Side-chain substitutions in a minibinder against an archaeal helix-turn-helix regulator

A lone phenylalanine stands out among the lysines and arginines of the binding site on this target, a helix-turn-helix transcriptional regulator from Archaea. All structures and effects on binding described here come from computational prediction, and none has been measured in a laboratory.

Target sequence: MRTVRETQPLDNALMIIGKKFDLQIIDSINKNGDKARFNQIKKDIPSINPRILSMRLKELERNKVIEKHLILGTPVKTEYSLTKKATPLIDIIDKLKNWGKMIG

Starting design, a 77-residue minibinder: SDKLIRIILNYGISAAKKILDMNDKGEISADEFKSLIEMLFNILEDLAKEVESPEAEELLDEFYDILVQMEDIAENQ

Modelled complex:
């Protein structure tokens, strides 16, 4: 009898949100009313380099965790929001914050 | 120095738009475009430390938006 390798759910999650800052970015977008500007996210995460923030936003968008929206006007503005795929992560992040308080 | 910061941000935005236009027209190389984007990100990070007014904050947001757009273009070339 042969053991079949199965997809590991935690590995799937970490492939999408396991990079440094990913959860902080998601939390920031949520805190800014699901309508965050690049600089608002940067200010919420003072330790992140803007080039790293840009790279992480692109990856999160590629993975369908966030959406980038162009708001027409003078000037045209870019805003970021969470997808339905990301909505369950809000409660998970809150639980992680609670655990972080217990070990800090 | 808020007035000076706002002047620098406005000229920086204009310069970024010119660089993007030059890239669209093939007037600078892909490597030159990437180098200019990196330089502008570094300058803007330093300027961000000096931004204190809502007016300057709006210009900073606009500048970041342009740089992100330029970076997307550079990656797809």
């Amino acid at each position: 009898m042969r053991t079949v390798r199965e997809t590991q759910p935690l590995d799937n999650a970490l492939m999408i949100i396991g990079k440094k800052f990913d959860l902080q970015i998601i939390d920031s977008i949520n805190k800014n009313g699901d309508k965050a500007r690049f600089n608002q996210i940067k200010k919420d995460i003072p330790s992140i380099n803007p080039r790293i923030l840009s790279m992480r936003l692109k990856e999160l968008e590629r993975n369908k965790v966030i959406e980038k929206h162009l708001i027409l006007g003078t000037p045209v503005k870019t805003e970021y929001s969470l997808t339905k795929k990301a909505t369950p992560l809000i409660d998970i992040i809150d639980k992680l914050k609670n655990w972080g308080k217990m070990i800090g | 120095s808020d007035k000076l910061i706002r002047i620098i941000l406005n000229y920086g935005i204009s310069a970024a738009k010119k660089i993007l236009d030059m890239n669209d027209k093939g007037e600078i190389s892909a490597d030159e475009f990437k180098s200019l984007i990196e330089m502008l990100f570094n300058i803007l990070e330093d300027l961000a430390k000096e931004v204190e007014s809502p007016e300057a904050e709006e210009l900073l947001d606009e500048f970041y938006d342009i740089l992100v757009q330029m970076e997307d273009i550079a990656e797809n070339q």

The binder's third helix sets Tyr64 and Val68 against that phenylalanine, target Phe38, and presents acidic side chains to target Arg37, Lys43, Lys58 and Lys68. Its second helix rests on target Pro50 and Arg51. Each trial makes substitutions in the baseline, the best binder so far, which is initially the starting design.

Trial 1 combines Glu57Asp, Asp61Tyr and Asp65Trp, and predicted affinity falls sharply. In the baseline, binder Glu57 pairs with target Lys43, while Asp61 and Asp65 both meet target Arg37. The variant cannot be placed reliably, so its contacts are unknown, but two bulky rings may be poor replacements for acids beside an arginine.

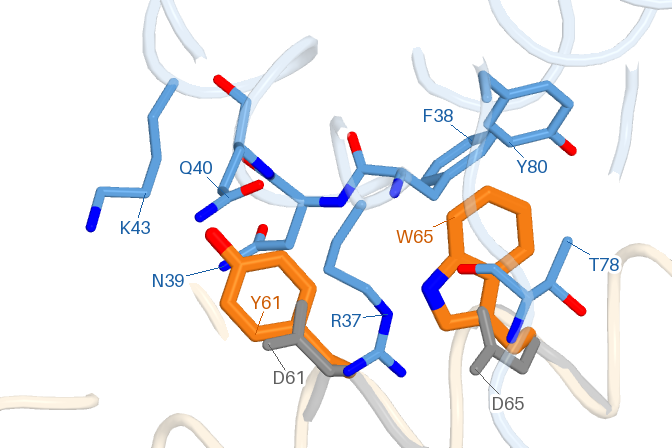
Asp65Trp and Asp61Tyr are overlaid on the baseline pose near target Arg37, Asn39 and Thr78, with old side chains gray, new ones orange and target residues blue. Dashes in these pictures mark polar contacts in a single prediction; the text goes by what most predictions agree on, which may be fewer bonds.

In trial 2, Phe41Tyr, Val68Ala and Glu71Asn are predicted to be deleterious. The original residues touch target Pro50 and Arg51, cover target Phe38 and form a salt bridge with target Lys58, respectively. No dependable pose emerges, although reduced nonpolar contact and a missing charge are plausible costs.

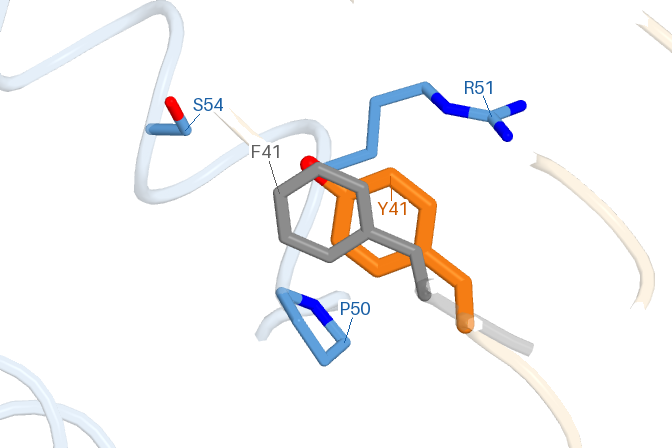
Phe41Tyr is shown beside target Pro50, Arg51 and Ser54.

With Glu45Arg and Glu57Met, the trial 3 design is much less likely to bind, by the model. Binder Glu45 originally lies against target Pro50, and Glu57 bonds to target Asn39 and Lys43. The new arrangement is uncertain, but methionine cannot form a salt bridge, and arginine brings positive charge toward an already basic surface.

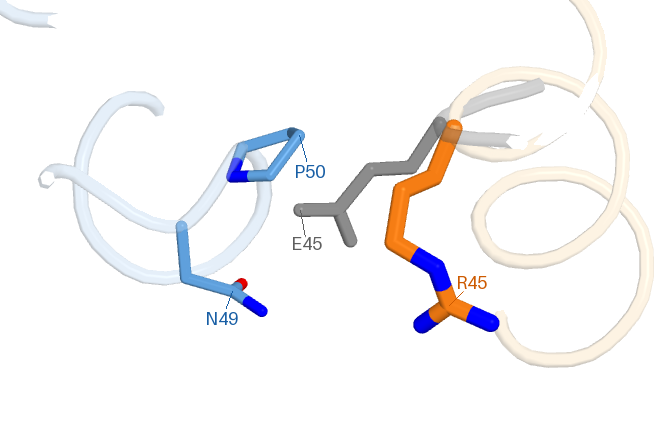
Glu45Arg is overlaid on the baseline pose beside target Asn49 and Pro50.

Trial 4 introduces Glu45Lys and Leu60Lys, which are predicted to destabilize the complex greatly. The replaced side chains rest on target Pro50 and Asn39, and the variant finds no clear docking position. As in the previous trial, charge repulsion is a reasonable inference.

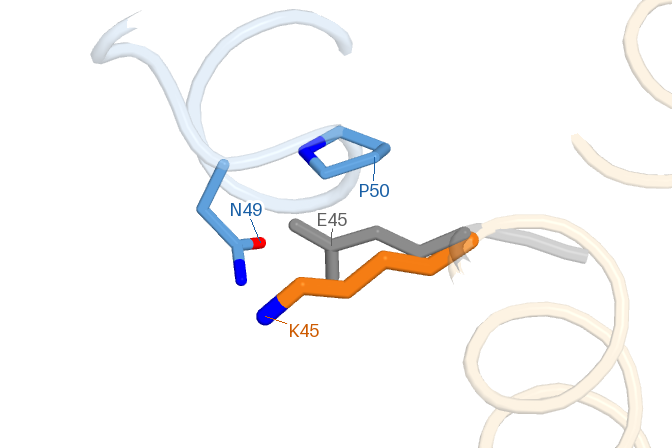
Glu45Lys is superimposed on the baseline pose near target Asn49 and Pro50.

Asp61Thr and Tyr64Leu, in trial 5, make predicted affinity fall steeply. Binder Asp61 normally touches target Arg37, and the Tyr64 ring spans target Phe38, Asn39 and Pro50. Leucine probably covers this patch less well, though the variant's placement is too uncertain to confirm it.

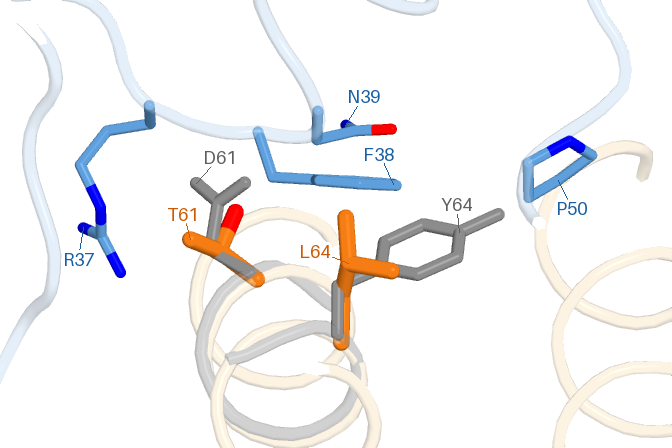
Tyr64Leu and Asp61Thr are laid onto the baseline pose by target Arg37, Phe38, Asn39 and Pro50.

Trial 6 pairs Asp65Tyr with Asp72Ser and is predicted to be strongly deleterious. Binder Asp65 forms a salt bridge with target Arg37 and a hydrogen bond to the backbone of target Thr78, while Asp72 pairs with target Lys58 and Lys68. Removing both carboxylates may explain why no convincing complex is found.

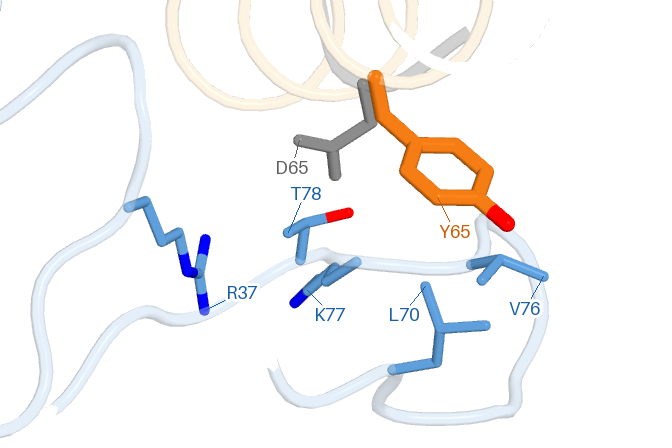
Asp65Tyr appears with target Arg37, Lys77 and Thr78.

In trial 7, Glu62Met, Tyr64Met and Glu71Val leave the design far less likely to bind, by the model. The baseline contacts at stake include target Pro75, Phe38 and Lys58, respectively. The new pose is unresolved, but these nonpolar side chains apparently cannot stand in for an aromatic ring and two acids.

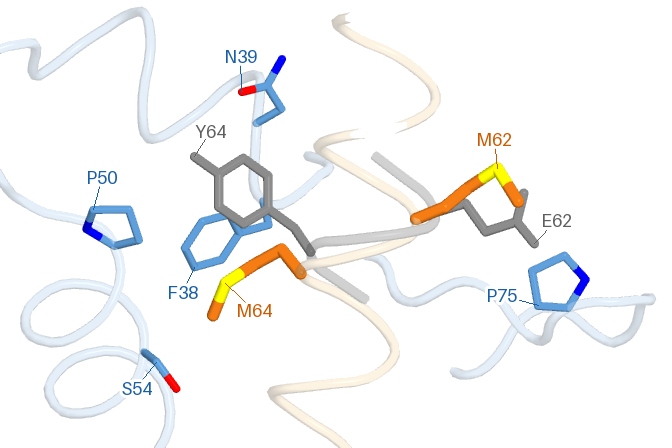
Tyr64Met and Glu62Met are shown with target Phe38, Pro50 and Pro75.

Trial 8 makes Tyr64Val and Asp65Leu, and predicted affinity falls by a large margin. Valine offers target Phe38 less surface than tyrosine does, and leucine cannot reproduce the aspartate's polar bonds to target Arg37 and Thr78. Either loss could matter, and there is no trustworthy pose to distinguish them.

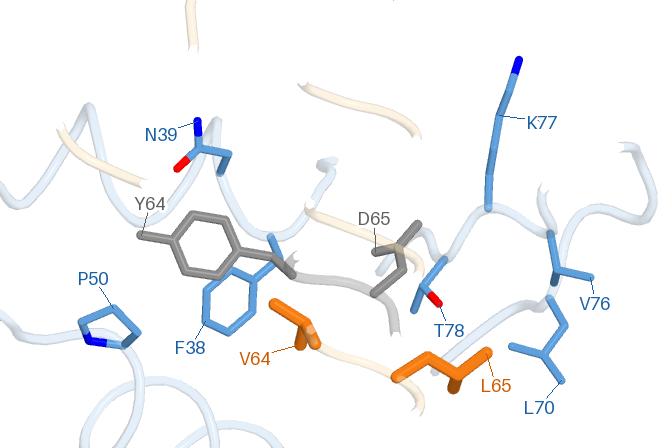
Asp65Leu and Tyr64Val are drawn near target Phe38, Pro50 and Thr78.

Glu38Asp and Asp61Gly, in trial 9, are predicted to be neutral. Binder Glu38 only grazes target Arg51, whereas Asp38 forms a salt bridge with it. Binder Gly61 trades packing on target Arg37 for a backbone hydrogen bond, and Glu57 gains a backbone hydrogen bond to target Asn39. The acid at binder position 61 thus seems dispensable, although gains and losses may cancel. The starting design remains the baseline.

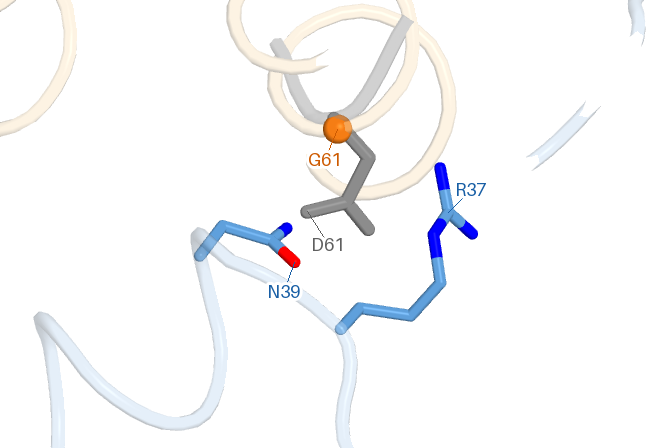
Asp61Gly is shown beside target Arg37 and Asn39.

Trial 10 brings together Glu38Met, Glu57Ile and Glu62Gln, which are predicted to destabilize the complex severely. Three acids disappear from positions near target Arg51, Lys43 and Pro75, and the binder's placement becomes doubtful. Loss of the binder Glu57 bonds is one candidate cause, and weaker overall charge attraction is another.

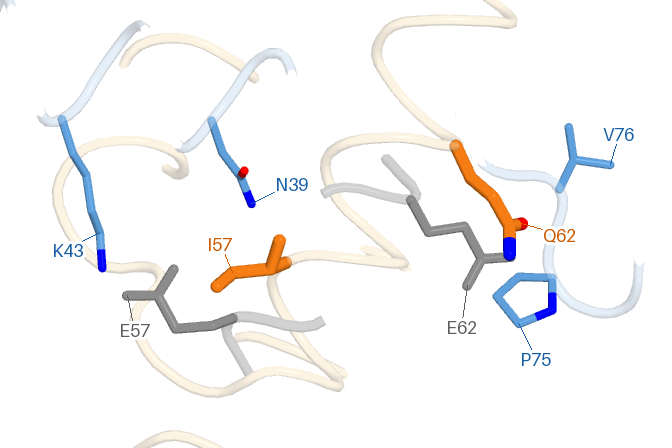
Glu57Ile and Glu62Gln appear with target Asn39, Lys43 and Pro75.

With Phe41Tyr and Asp65Glu in trial 11, predicted affinity falls. Binder Tyr41 preserves the contacts with target Pro50 and Arg51. Binder Glu65 still pairs with target Arg37, but it leaves target Thr78, including the backbone hydrogen bond, and lies against target Lys77. This suggests that length matters as well as charge, though the tyrosine may contribute.

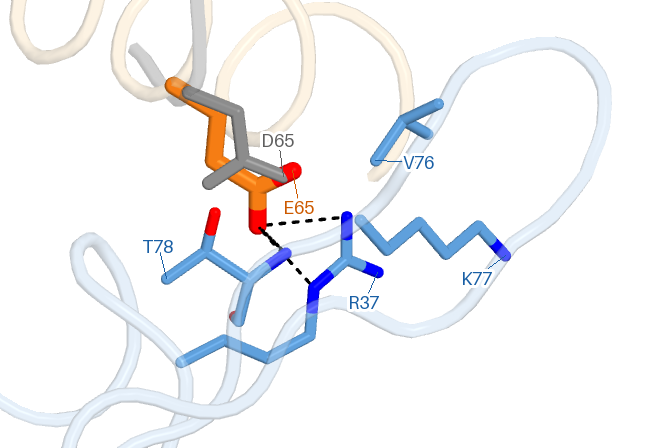
Asp65Glu is drawn among target Arg37, Lys77 and Thr78.

Trial 12 tests Asp61Trp and Asp65Thr, a pair predicted to be highly deleterious. Both aspartates beside target Arg37 are lost, and the model cannot settle on a pose. Threonine cannot supply the salt bridge, and tryptophan may crowd the arginine.

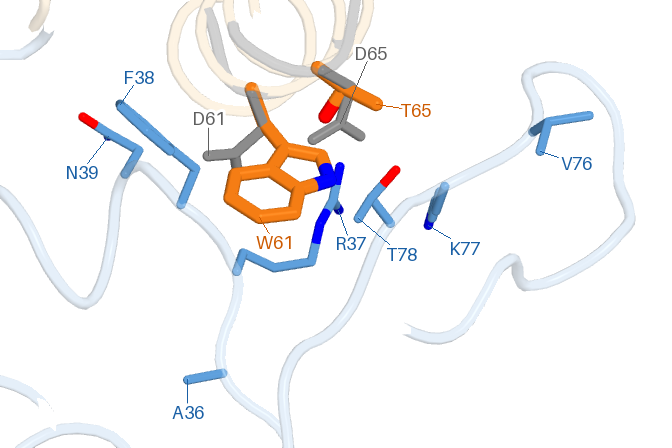
Asp61Trp and Asp65Thr are overlaid on the baseline pose near target Arg37, Asn39 and Thr78.

Trial 13 combines Leu20Lys and Asp61Asn, and predicted affinity rises sharply. Binder position 20, on the first helix, has no persistent target contact before or after. Binder Asn61 stays against target Arg37 and adds hydrogen bonds to the backbone of target Phe38 and Asn39, while Asp72 loses its salt bridges to target Lys58 and Lys68. An amide can donate hydrogen bonds as well as accept them, which plausibly explains the gain, but its effect is not isolated. Both substitutions enter the baseline.

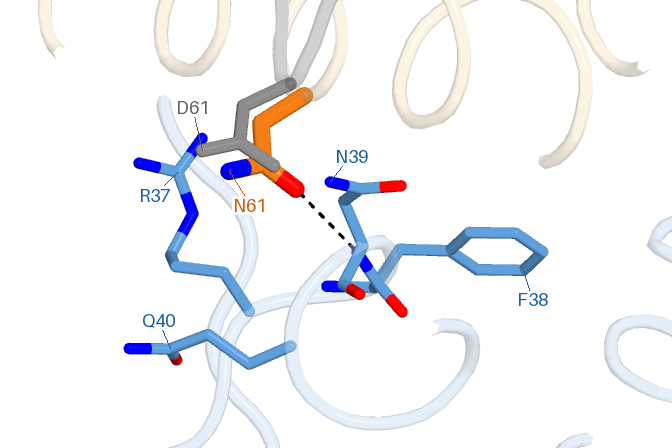
Asp61Asn is shown with target Arg37, Phe38 and Asn39.

In trial 14, Gly12Ala, Glu45Asn and Glu71Asp are predicted to be beneficial. Binder Ala12 makes no lasting target contact but may steady the first helix. Binder Asn45 remains on target Pro50 without the hydrogen bond that Glu45 makes to target Asn49 in the baseline. Binder Asp71 keeps the baseline's salt bridges to target Arg51 and Lys58 but drops a hydrogen bond to target Ser54.

Packing also shifts: binder Phe41 reaches target Ser54 and Leu44 meets target Phe38 and Pro50, while Leu60 and Tyr64 leave target Asn39, and Tyr64 leaves target Pro50. Shorter side chains may let the second helix sit closer. All three substitutions are carried forward.

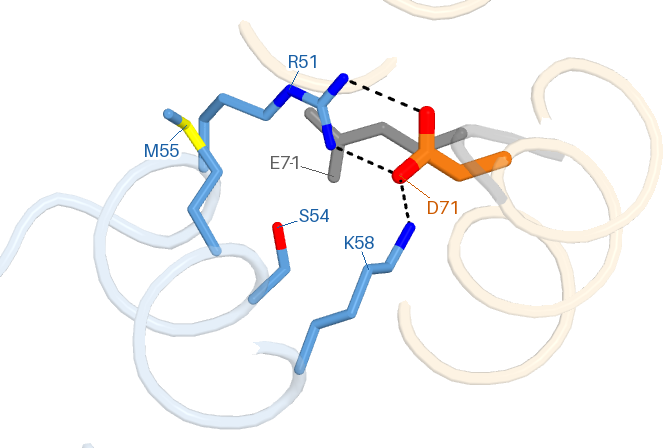
Glu71Asp appears beside target Arg51, Ser54 and Lys58.

Asn10Arg and Asn42Gly make the trial 15 design much less likely to bind, by the model. Neither asparagine consistently touches the target, and the variant has no reliable pose, so contacts do not explain the result. Glycine may weaken the second helix, or the added positive charge may be unfavorable.

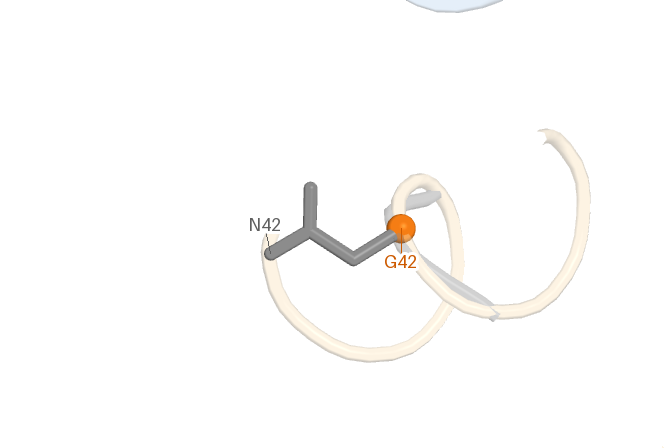
Asn42Gly is laid onto the baseline pose, with no target residue near enough to draw.

Trial 16 introduces Ala48Pro and Asp65Leu, which are predicted to destabilize the complex greatly. Binder Ala48 only brushes target Lys42, but proline tends to disrupt a helix. Leucine again removes the carboxylate that engages target Arg37 and Thr78. The resulting contacts cannot be assigned with confidence.

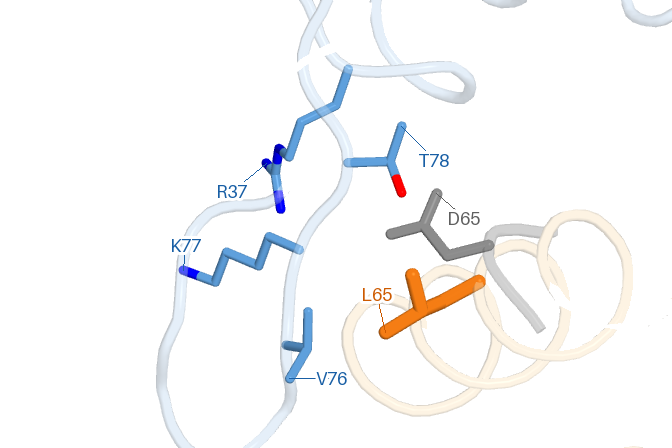
Asp65Leu is shown near target Arg37, Val76 and Thr78.

In trial 17, Asn45Glu, Glu57Asp and Asp71Glu cause a large fall in predicted affinity. Two of these restore starting residues: binder Glu45 touches target Asn49 as well as Pro50, and binder Glu71 regains target Ser54 but loses target Arg51. Binder Asp57 retains its bonds to target Asn39 and Lys43, so the contacts account only partly for the size of the loss.

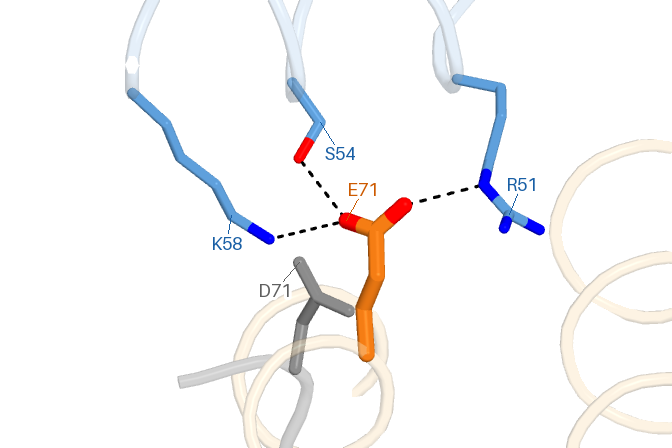
Asp71Glu is drawn with target Arg51, Ser54 and Lys58.

Trial 18 shortens two acids, Glu57Asp and Glu75Asp, and is predicted to be strongly deleterious. Binder Asp57 again keeps its partners. Binder Asp75 holds the salt bridge to target Lys58 but no longer packs against it, and Asp72 loses the bridge it has to that lysine in the current baseline. The shorter acids may reach their partners only at some cost to the overall fit.

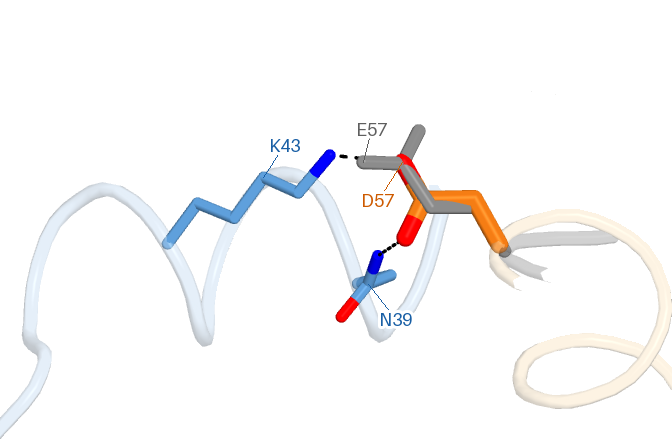
Glu57Asp appears beside target Asn39 and Lys43.

With Phe41Tyr and Leu44Tyr in trial 19, predicted affinity falls steeply. Binder Tyr41 gains a hydrogen bond to target Ser54 but leaves target Pro50, while Tyr44 stays on target Phe38 and Pro50. Binder Tyr64 and Asp65 add hydrogen bonds to target Tyr80 and Thr78, yet Leu60 loses target Phe38 and Asp71 loses target Lys58. The larger, more polar rings may disturb the fit more than the new bonds repay.

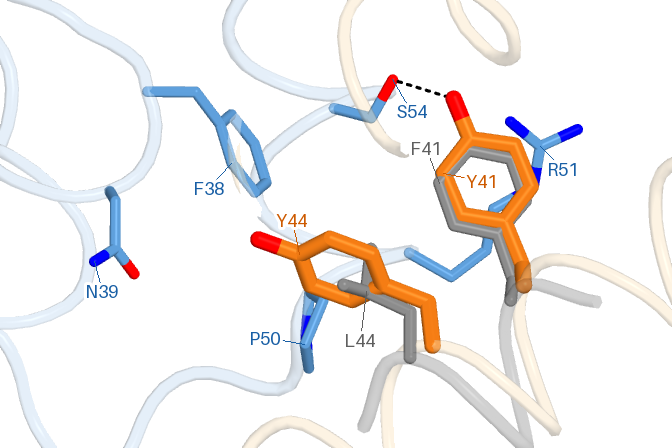
Phe41Tyr and Leu44Tyr are shown with target Phe38, Pro50, Arg51 and Ser54.

The best design is that of trial 14, which carries Gly12Ala, Leu20Lys, Glu45Asn, Asp61Asn and Glu71Asp. Its predicted affinity is far above that of the starting design, and its interface is modelled with confidence.

Final sequence: SDKLIRIILNYAISAAKKIKDMNDKGEISADEFKSLIEMLFNILNDLAKEVESPEAEELLNEFYDILVQMDDIAENQ

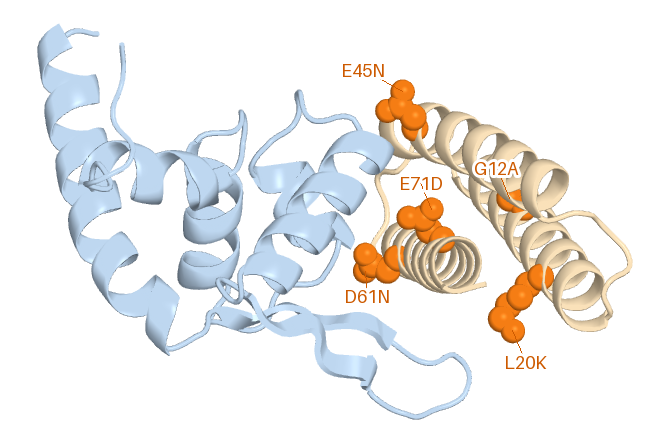
The final complex shows the target in pale blue and the binder in pale orange, with side chains that differ from the start as orange spheres.

The predictions favor a binder with a compact nonpolar patch bordered by acids. Binder Phe41, Leu44, Leu60 and Tyr64 cover the surface around target Phe38 and Pro50, with Asn45 at the edge. A small amide at binder position 61 suits target Asn39 and its backbone, and aspartate at 65 links target Arg37 to the backbone of target Thr78. The favored acids differ in length: glutamate at 57 for target Lys43, aspartate at 71 and 72 for target Arg51, Lys58 and Lys68, and glutamate at 75 along target Lys58. Binder Glu38 and Glu58 add salt bridges to target Arg51, Arg37 and Lys77.

Because every trial changes several residues, these individual preferences remain inferences. The predictions disfavor replacing binder Glu57, Tyr64 or Asp65, placing bulky rings at 61 or tyrosine at 41 and 44, adding positive charge at the interface, and putting glycine or proline into the second helix.